# Designing a minibinder against the loops of a YbhB/YbcL protein

A site made of loops poses a mixed chemical problem: a binder must cover nonpolar side chains while accommodating nearby acids and exposed backbone groups. The target here is a Raf kinase inhibitor-like protein of the YbhB/YbcL family from Meiothermus granaticius, and the binder is a 66-residue helical miniprotein. All structures and outcomes below are a prediction model's view of the interface, not laboratory measurements.

Target sequence: MGRRFLSWVMALATGMASAHPAGLTSPAFVNGKTIPSHYTCLGAAVSPPLRFGHLPAATQGLVLIAWAGKPPQAQWVLYDLPPEAPGLWENVPLGVEPGLFFQGRNGLDRLGYSPPCAGLRYTFVLYALDVPGMGLTPGASYREVFQKMQGHVLQKFELVGYSGEGPPTVY

Starting binder: MSPEAYIVKYFEELLEEYKKGELSKEEALERHEKRKEMLRALFGGENEEFEKQLEKYSEEVIKELD

The site runs from target P82 to F101. At the start, binder helix 1 meets target P82, E84, G99 and L100, while helix 2 lies across P82, P86, W89, P93, E97, L100 and F101. Mutations are always in the binder, and residues numbered above 66 are always the target's. Each mutant is built on the baseline, the best design up to that point.

## 1. Positions 37 and 42

This mutant changes E to Q at position 37 and L to Y at position 42, both in helix 2. E37 grazes target P93, and L42 rests against P82 and F101.

The predicted interaction loses much of the baseline's strength, and no reliable pose emerges. Tyrosine may be too bulky for the leucine's place, though the mutations are not separated.

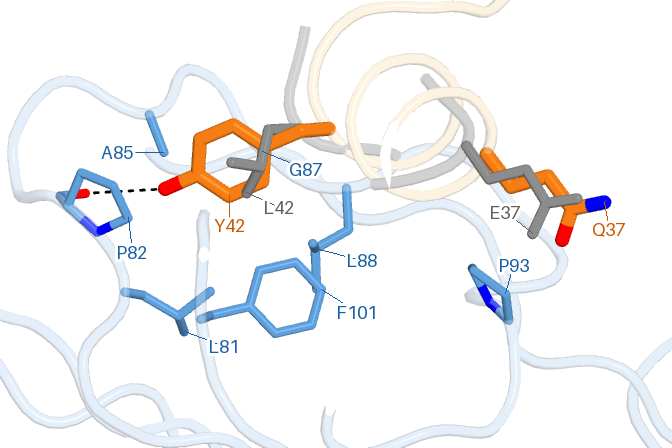
L to Y at position 42 and E to Q at position 37 near target P82, P93 and F101, with old side chains gray, new ones orange and target residues blue. Only one of the repeated predictions is pictured each time, with dashes for its possible hydrogen bonds; only those that persist from model to model count as bonds in the text.

## 2. Positions 34 and 38

Helix 2 takes K to H at position 34 and M to Q at position 38. K34 has no lasting target contact, while M38 touches P93, L100 and F101.

This binder is predicted to outperform the baseline and replaces it. H34 reaches target G95 and E97. Q38 still lies against L100 and F101 and also hydrogen bonds to their backbone, which methionine's side chain cannot readily do. Either gain could contribute.

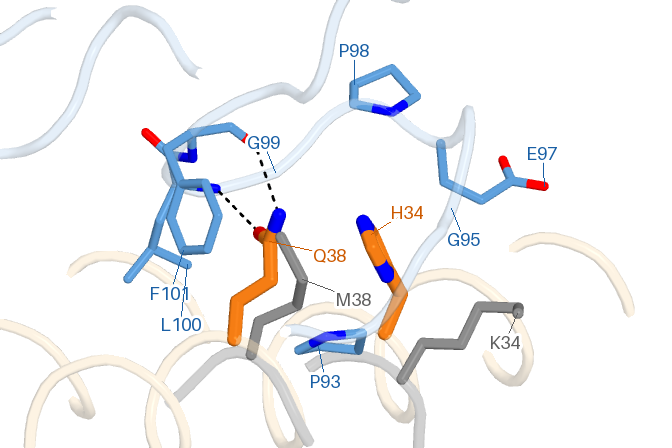
M to Q at position 38 and K to H at position 34, with target G95, E97, L100 and F101.

## 3. Positions 40 and 43

The mutations are R to L at position 40 and F to M at position 43, in helix 2. R40 brushes target W89, and F43 covers A85 and P86.

The computed consequence is greatly weakened binding, with no trustworthy pose. Aromatic rings sit well against proline, so losing the phenylalanine is the likelier cause.

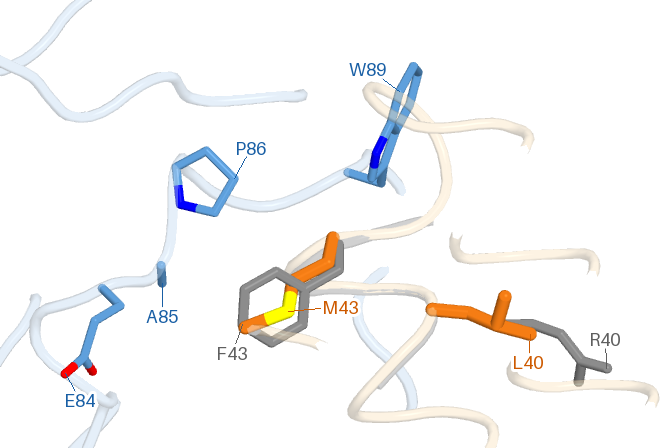
F to M at position 43 and R to L at position 40, with target A85, P86 and W89.

## 4. Positions 37 and 40

Here helix 2 has E to A at position 37 and R to E at position 40. E37 leans on target P93, and R40 only skims W89.

The pair leaves the predicted interaction about where it was, so the baseline stays. A37 still meets P93, and E40 remains marginal. Neither original charge appears essential.

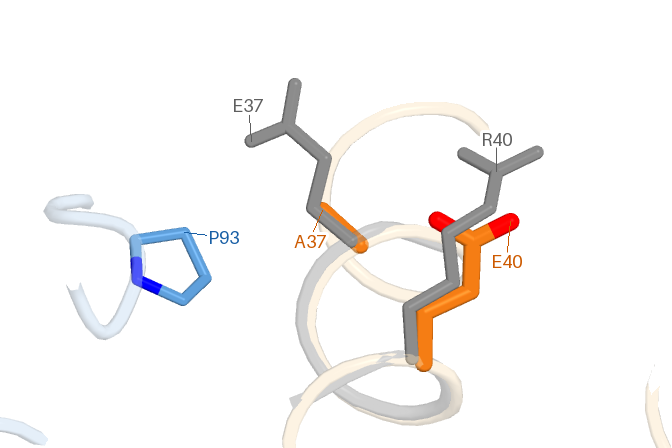
E to A at position 37 and R to E at position 40, with target P93.

## 5. Positions 12 and 31

This mutant combines E to D at position 12, in helix 1, with R to G at position 31, in helix 2. E12 makes no consistent target contact. R31 lies along E97 and P98 and forms a salt bridge with E97.

It is expected to bind less tightly than the baseline. Neither new residue engages the target. Glycine gives up the arginine's contacts and may also loosen the helix.

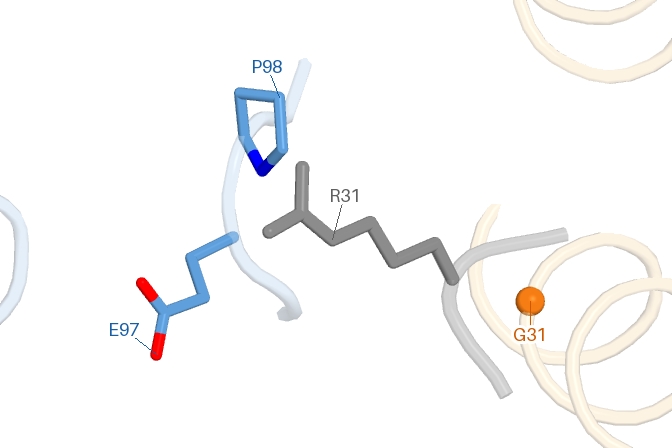
R to G at position 31, with target E97 and P98.

## 6. Positions 31 and 39

Helix 2 receives R to K at position 31 and L to E at position 39. R31 pairs with target E97 and touches P98, while L39 sits against L100.

The result is a far weaker predicted hit, and the model cannot place it reliably. Lysine keeps the positive charge, so suspicion falls on pressing a glutamate against nonpolar L100.

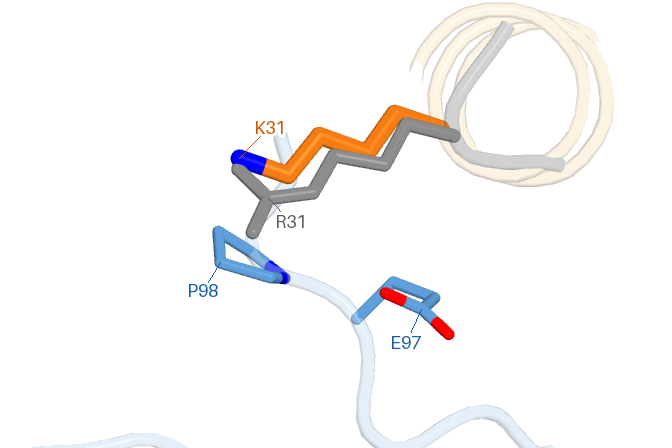
R to K at position 31, overlaid on the baseline's pose, with target E97 and P98.

## 7. Positions 10 and 43

The changes are Y to W at position 10, in helix 1, and F to A at position 43. Y10 contacts target L100, and F43 lies over A85 and P86.

The modelled interaction loses a great deal of strength, and its pose is uncertain. This fits mutant 3 in suggesting a need for the ring at 43, although tryptophan could also crowd the interface.

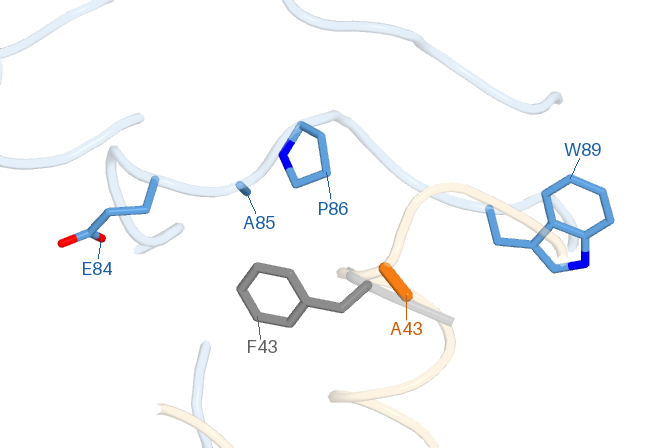
F to A at position 43, with target E84, A85, P86 and W89.

## 8. Positions 38 and 41

Helix 2 carries Q to M at position 38 and A to N at position 41. Q38 hydrogen bonds to the backbone of target L100 and F101. A41 touches P93 and shares a backbone hydrogen bond with W89.

This binder is predicted to underperform the baseline. N41 adds hydrogen bonds to the W89 and E90 backbone and contacts W89, V92 and P93. M38 stays against L100 and F101 but loses the glutamine's hydrogen bonds, which may outweigh those additions.

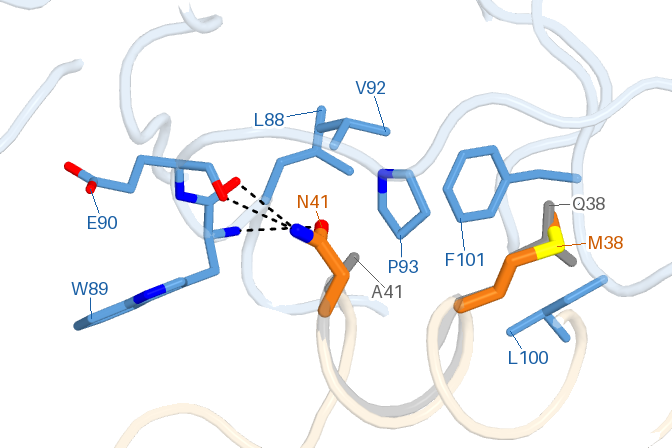
A to N at position 41 and Q to M at position 38, with target W89, E90, L100 and F101.

## 9. Positions 31 and 45

This mutant has R to M at position 31 and G to I at position 45, in the loop after helix 2. R31 contacts target P98 and bridges to E97, while G45 just reaches W89.

The predicted consequence is preserved binding, and the baseline stands. The pose shifts, with I45 settling against W89 and M31 only grazing E97. The salt bridge may be dispensable, or the new contact may compensate.

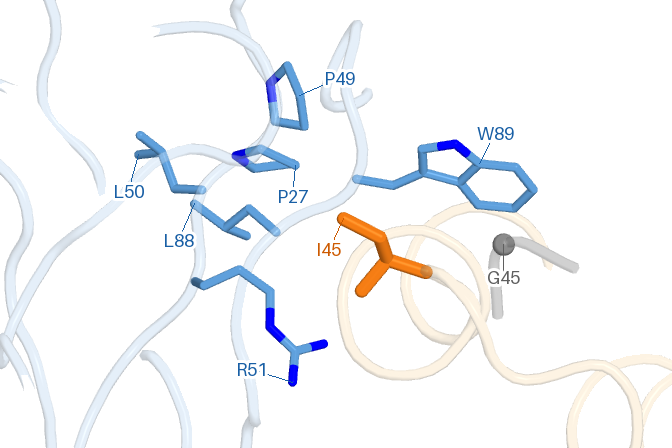
G to I at position 45, with target R51, L88 and W89.

## 10. Positions 6 and 10

Helix 1 takes Y to R at position 6 and Y to M at position 10. Y6 touches target P82 and E84 and hydrogen bonds to E84. Y10 rests on L100.

These mutations leave predicted binding essentially unchanged and are not kept. R6 forms a salt bridge with E84, and both new residues meet L100. Aromatic rings seem optional here when other side chains do similar jobs.

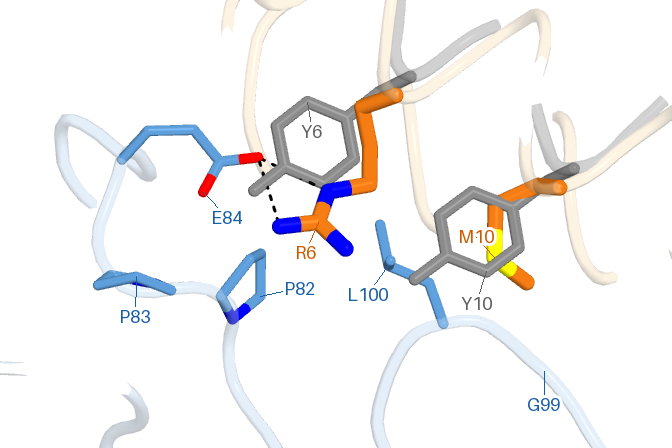
Y to R at position 6 and Y to M at position 10, with target P82, E84 and L100.

## 11. Positions 30 and 31

The mutations are E to Q at position 30 and R to Q at position 31, in helix 2. E30 sits near the like charge of target E97, while R31 bridges to that acid and touches P98.

The mutant is expected to bind about as tightly as the baseline, which remains. Q30 hydrogen bonds to E97, and Q31 keeps contact with E97 and P98. Removing a repulsion and an attraction together may roughly cancel.

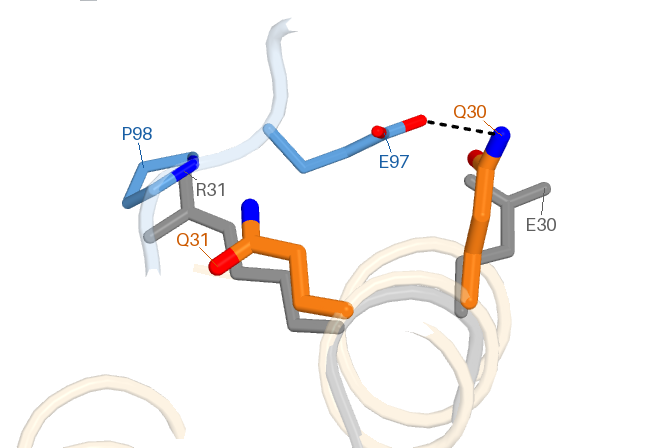
R to Q at position 31 and E to Q at position 30, with target E97 and P98.

## 12. Positions 1 and 43

Here M to K at position 1, the flexible N terminus, accompanies F to I at position 43. M1 brushes target E84, and F43 covers A85 and P86.

This is a weaker predicted hit than the baseline. K1 finds no stable partner. I43 makes a backbone hydrogen bond to W89 but leaves A85 and P86, and binder Y6 loses P82. Again, a nonaromatic side chain seems a poor substitute at 43.

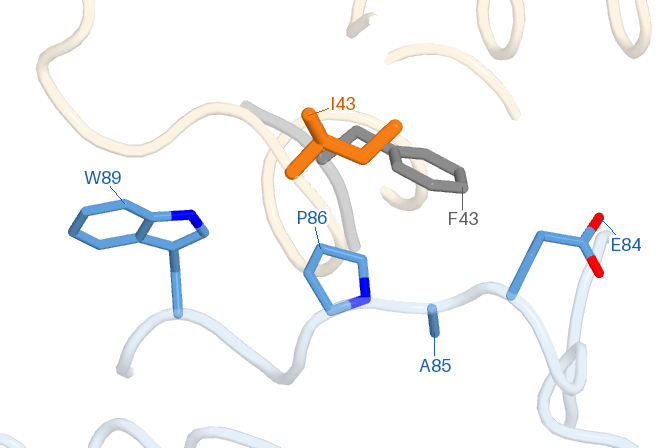
F to I at position 43, with target A85, P86 and W89.

## 13. Positions 30 and 41

Helix 2 receives E to K at position 30 and A to N at position 41. E30 is close to acidic target E97. A41 touches P93 and bonds backbone to backbone with W89.

The predicted interaction gains strength, and this mutant becomes the baseline. K30 lies against E97, removing the like-charge pairing. N41 keeps the backbone bond, adds another to the W89 backbone and contacts W89, V92 and P93. Credit cannot be divided, but the result suggests that methionine at 38 was the liability in mutant 8.

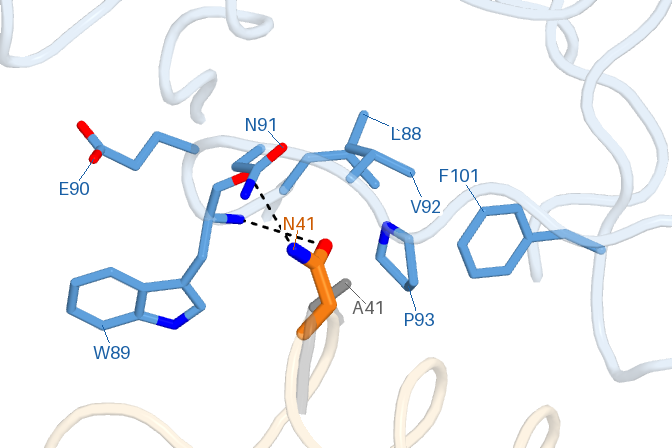
A to N at position 41, with target W89, E90, V92 and P93.

## 14. Positions 1 and 38

This mutant makes M to H at position 1 and Q to M at position 38. M1 skims target E84. Q38 touches F101 and hydrogen bonds to the L100 and F101 backbone.

It falls far short of the baseline in predicted binding. H1 remains peripheral, while M38 contacts G99, L100 and F101 without hydrogen bonding. Nonpolar contact apparently cannot replace the amide.

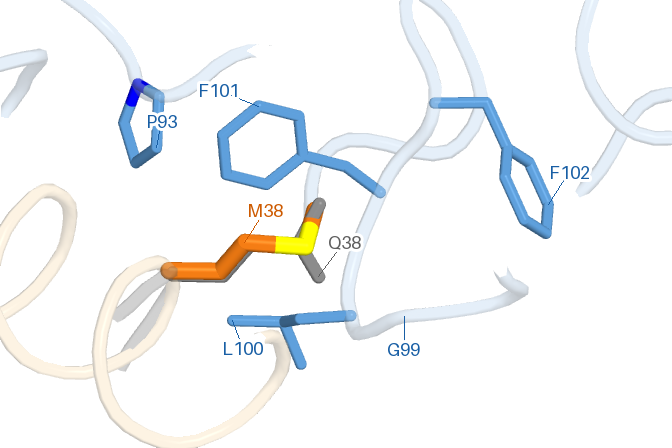
Q to M at position 38, with target G99, L100 and F101.

## 15. Positions 34, 38 and 45

The mutations are H to I at position 34, Q to I at position 38 and G to Q at position 45. H34 rests on target G95 and E97, Q38 bonds to the L100 and F101 backbone, and G45 grazes W89.

The computed consequence is much weaker binding. Q45 meets W89 and hydrogen bonds to target R51, but I34 hardly reaches the target, and I38 offers only nonpolar contact with P93, L100 and F101. Losing the amide at 38 is again a plausible cause.

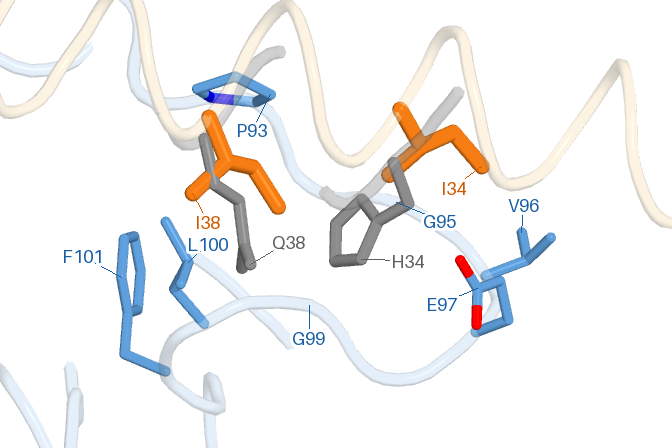
Q to I at position 38 and H to I at position 34, with target G95, E97, L100 and F101.

## 16. Positions 30, 35 and 42

Helix 2 takes K to T at position 30, R to Y at position 35 and L to P at position 42. K30 touches target E97, R35 touches L100, and L42 meets P82 and F101.

The set severely weakens the predicted interaction, leaving no dependable pose. Proline lacks a backbone NH and may distort the helix beside N41 and F43, though the other mutations could contribute.

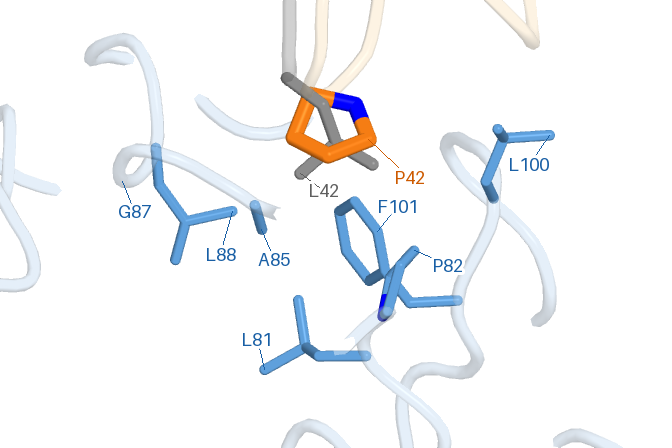
L to P at position 42, with target P82, A85, L100 and F101.

## 17. Positions 10, 42 and 46

This mutant combines Y to L at position 10, L to V at position 42 and E to D at position 46, in the loop. Y10 contacts target L100, L42 contacts P82 and F101, and E46 brushes W89.

It is predicted to bind far more tightly and becomes the baseline. L10 meets G99 and L100, V42 fits against A85, L100 and F101, and D46 lies against W89. Binder K30 now forms a salt bridge with E97. Smaller side chains may allow a closer fit, but no mutation is isolated.

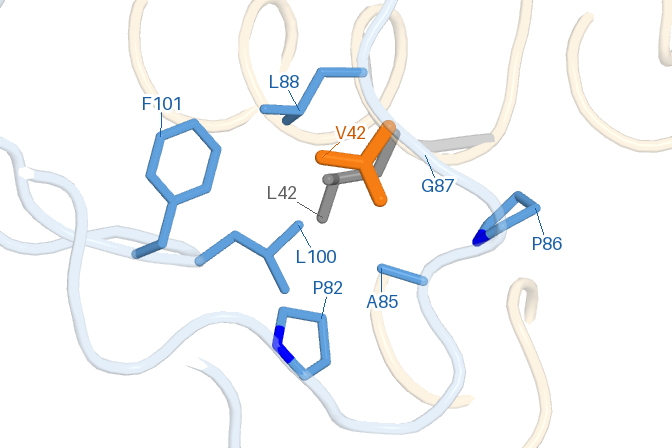
L to V at position 42, with target P82, A85, L100 and F101.

## The resulting design

Mutant 17 is the best overall, carrying the mutations of mutants 2, 13 and 17. Its modelled interface is confident, and its predicted binding far exceeds that of the start.

Final binder: MSPEAYIVKLFEELLEEYKKGELSKEEALKRHEHRKEQLRNVFGGDNEEFEKQLEKYSEEVIKELD

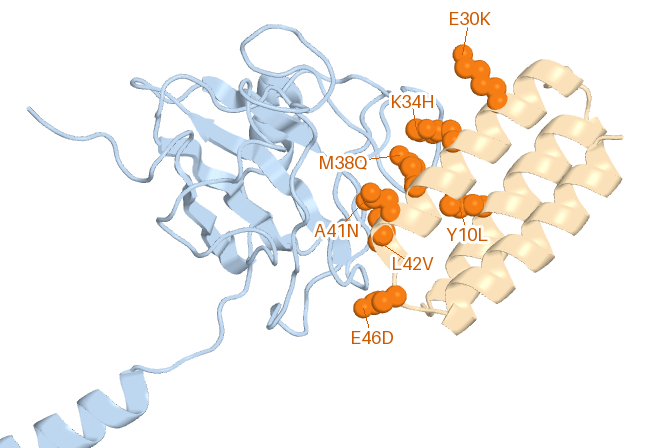
The final complex, with the target pale blue, the binder pale orange and side chains that differ from the start as orange spheres.

## What this target wants

The predictions favor a nonpolar core with amides that reach the target's loop backbone. The most consistent preferences are glutamine at binder position 38, bonding to the L100 and F101 backbone, and phenylalanine at 43, over A85 and P86. With less certainty, they favor compact aliphatic residues at 10, 39 and 42 around target L100, asparagine at 41 and aspartate at 46 beside W89, and lysine at 30 and histidine at 34 near E97. Position 6 suits a polar partner for E84, and position 31 accepts several long side chains.

They argue against nonpolar replacements at 38 and losing the ring at 43. Tyrosine or proline at 42, glutamate at 39 and glycine at 31 also look best avoided, although each was tested only alongside other mutations.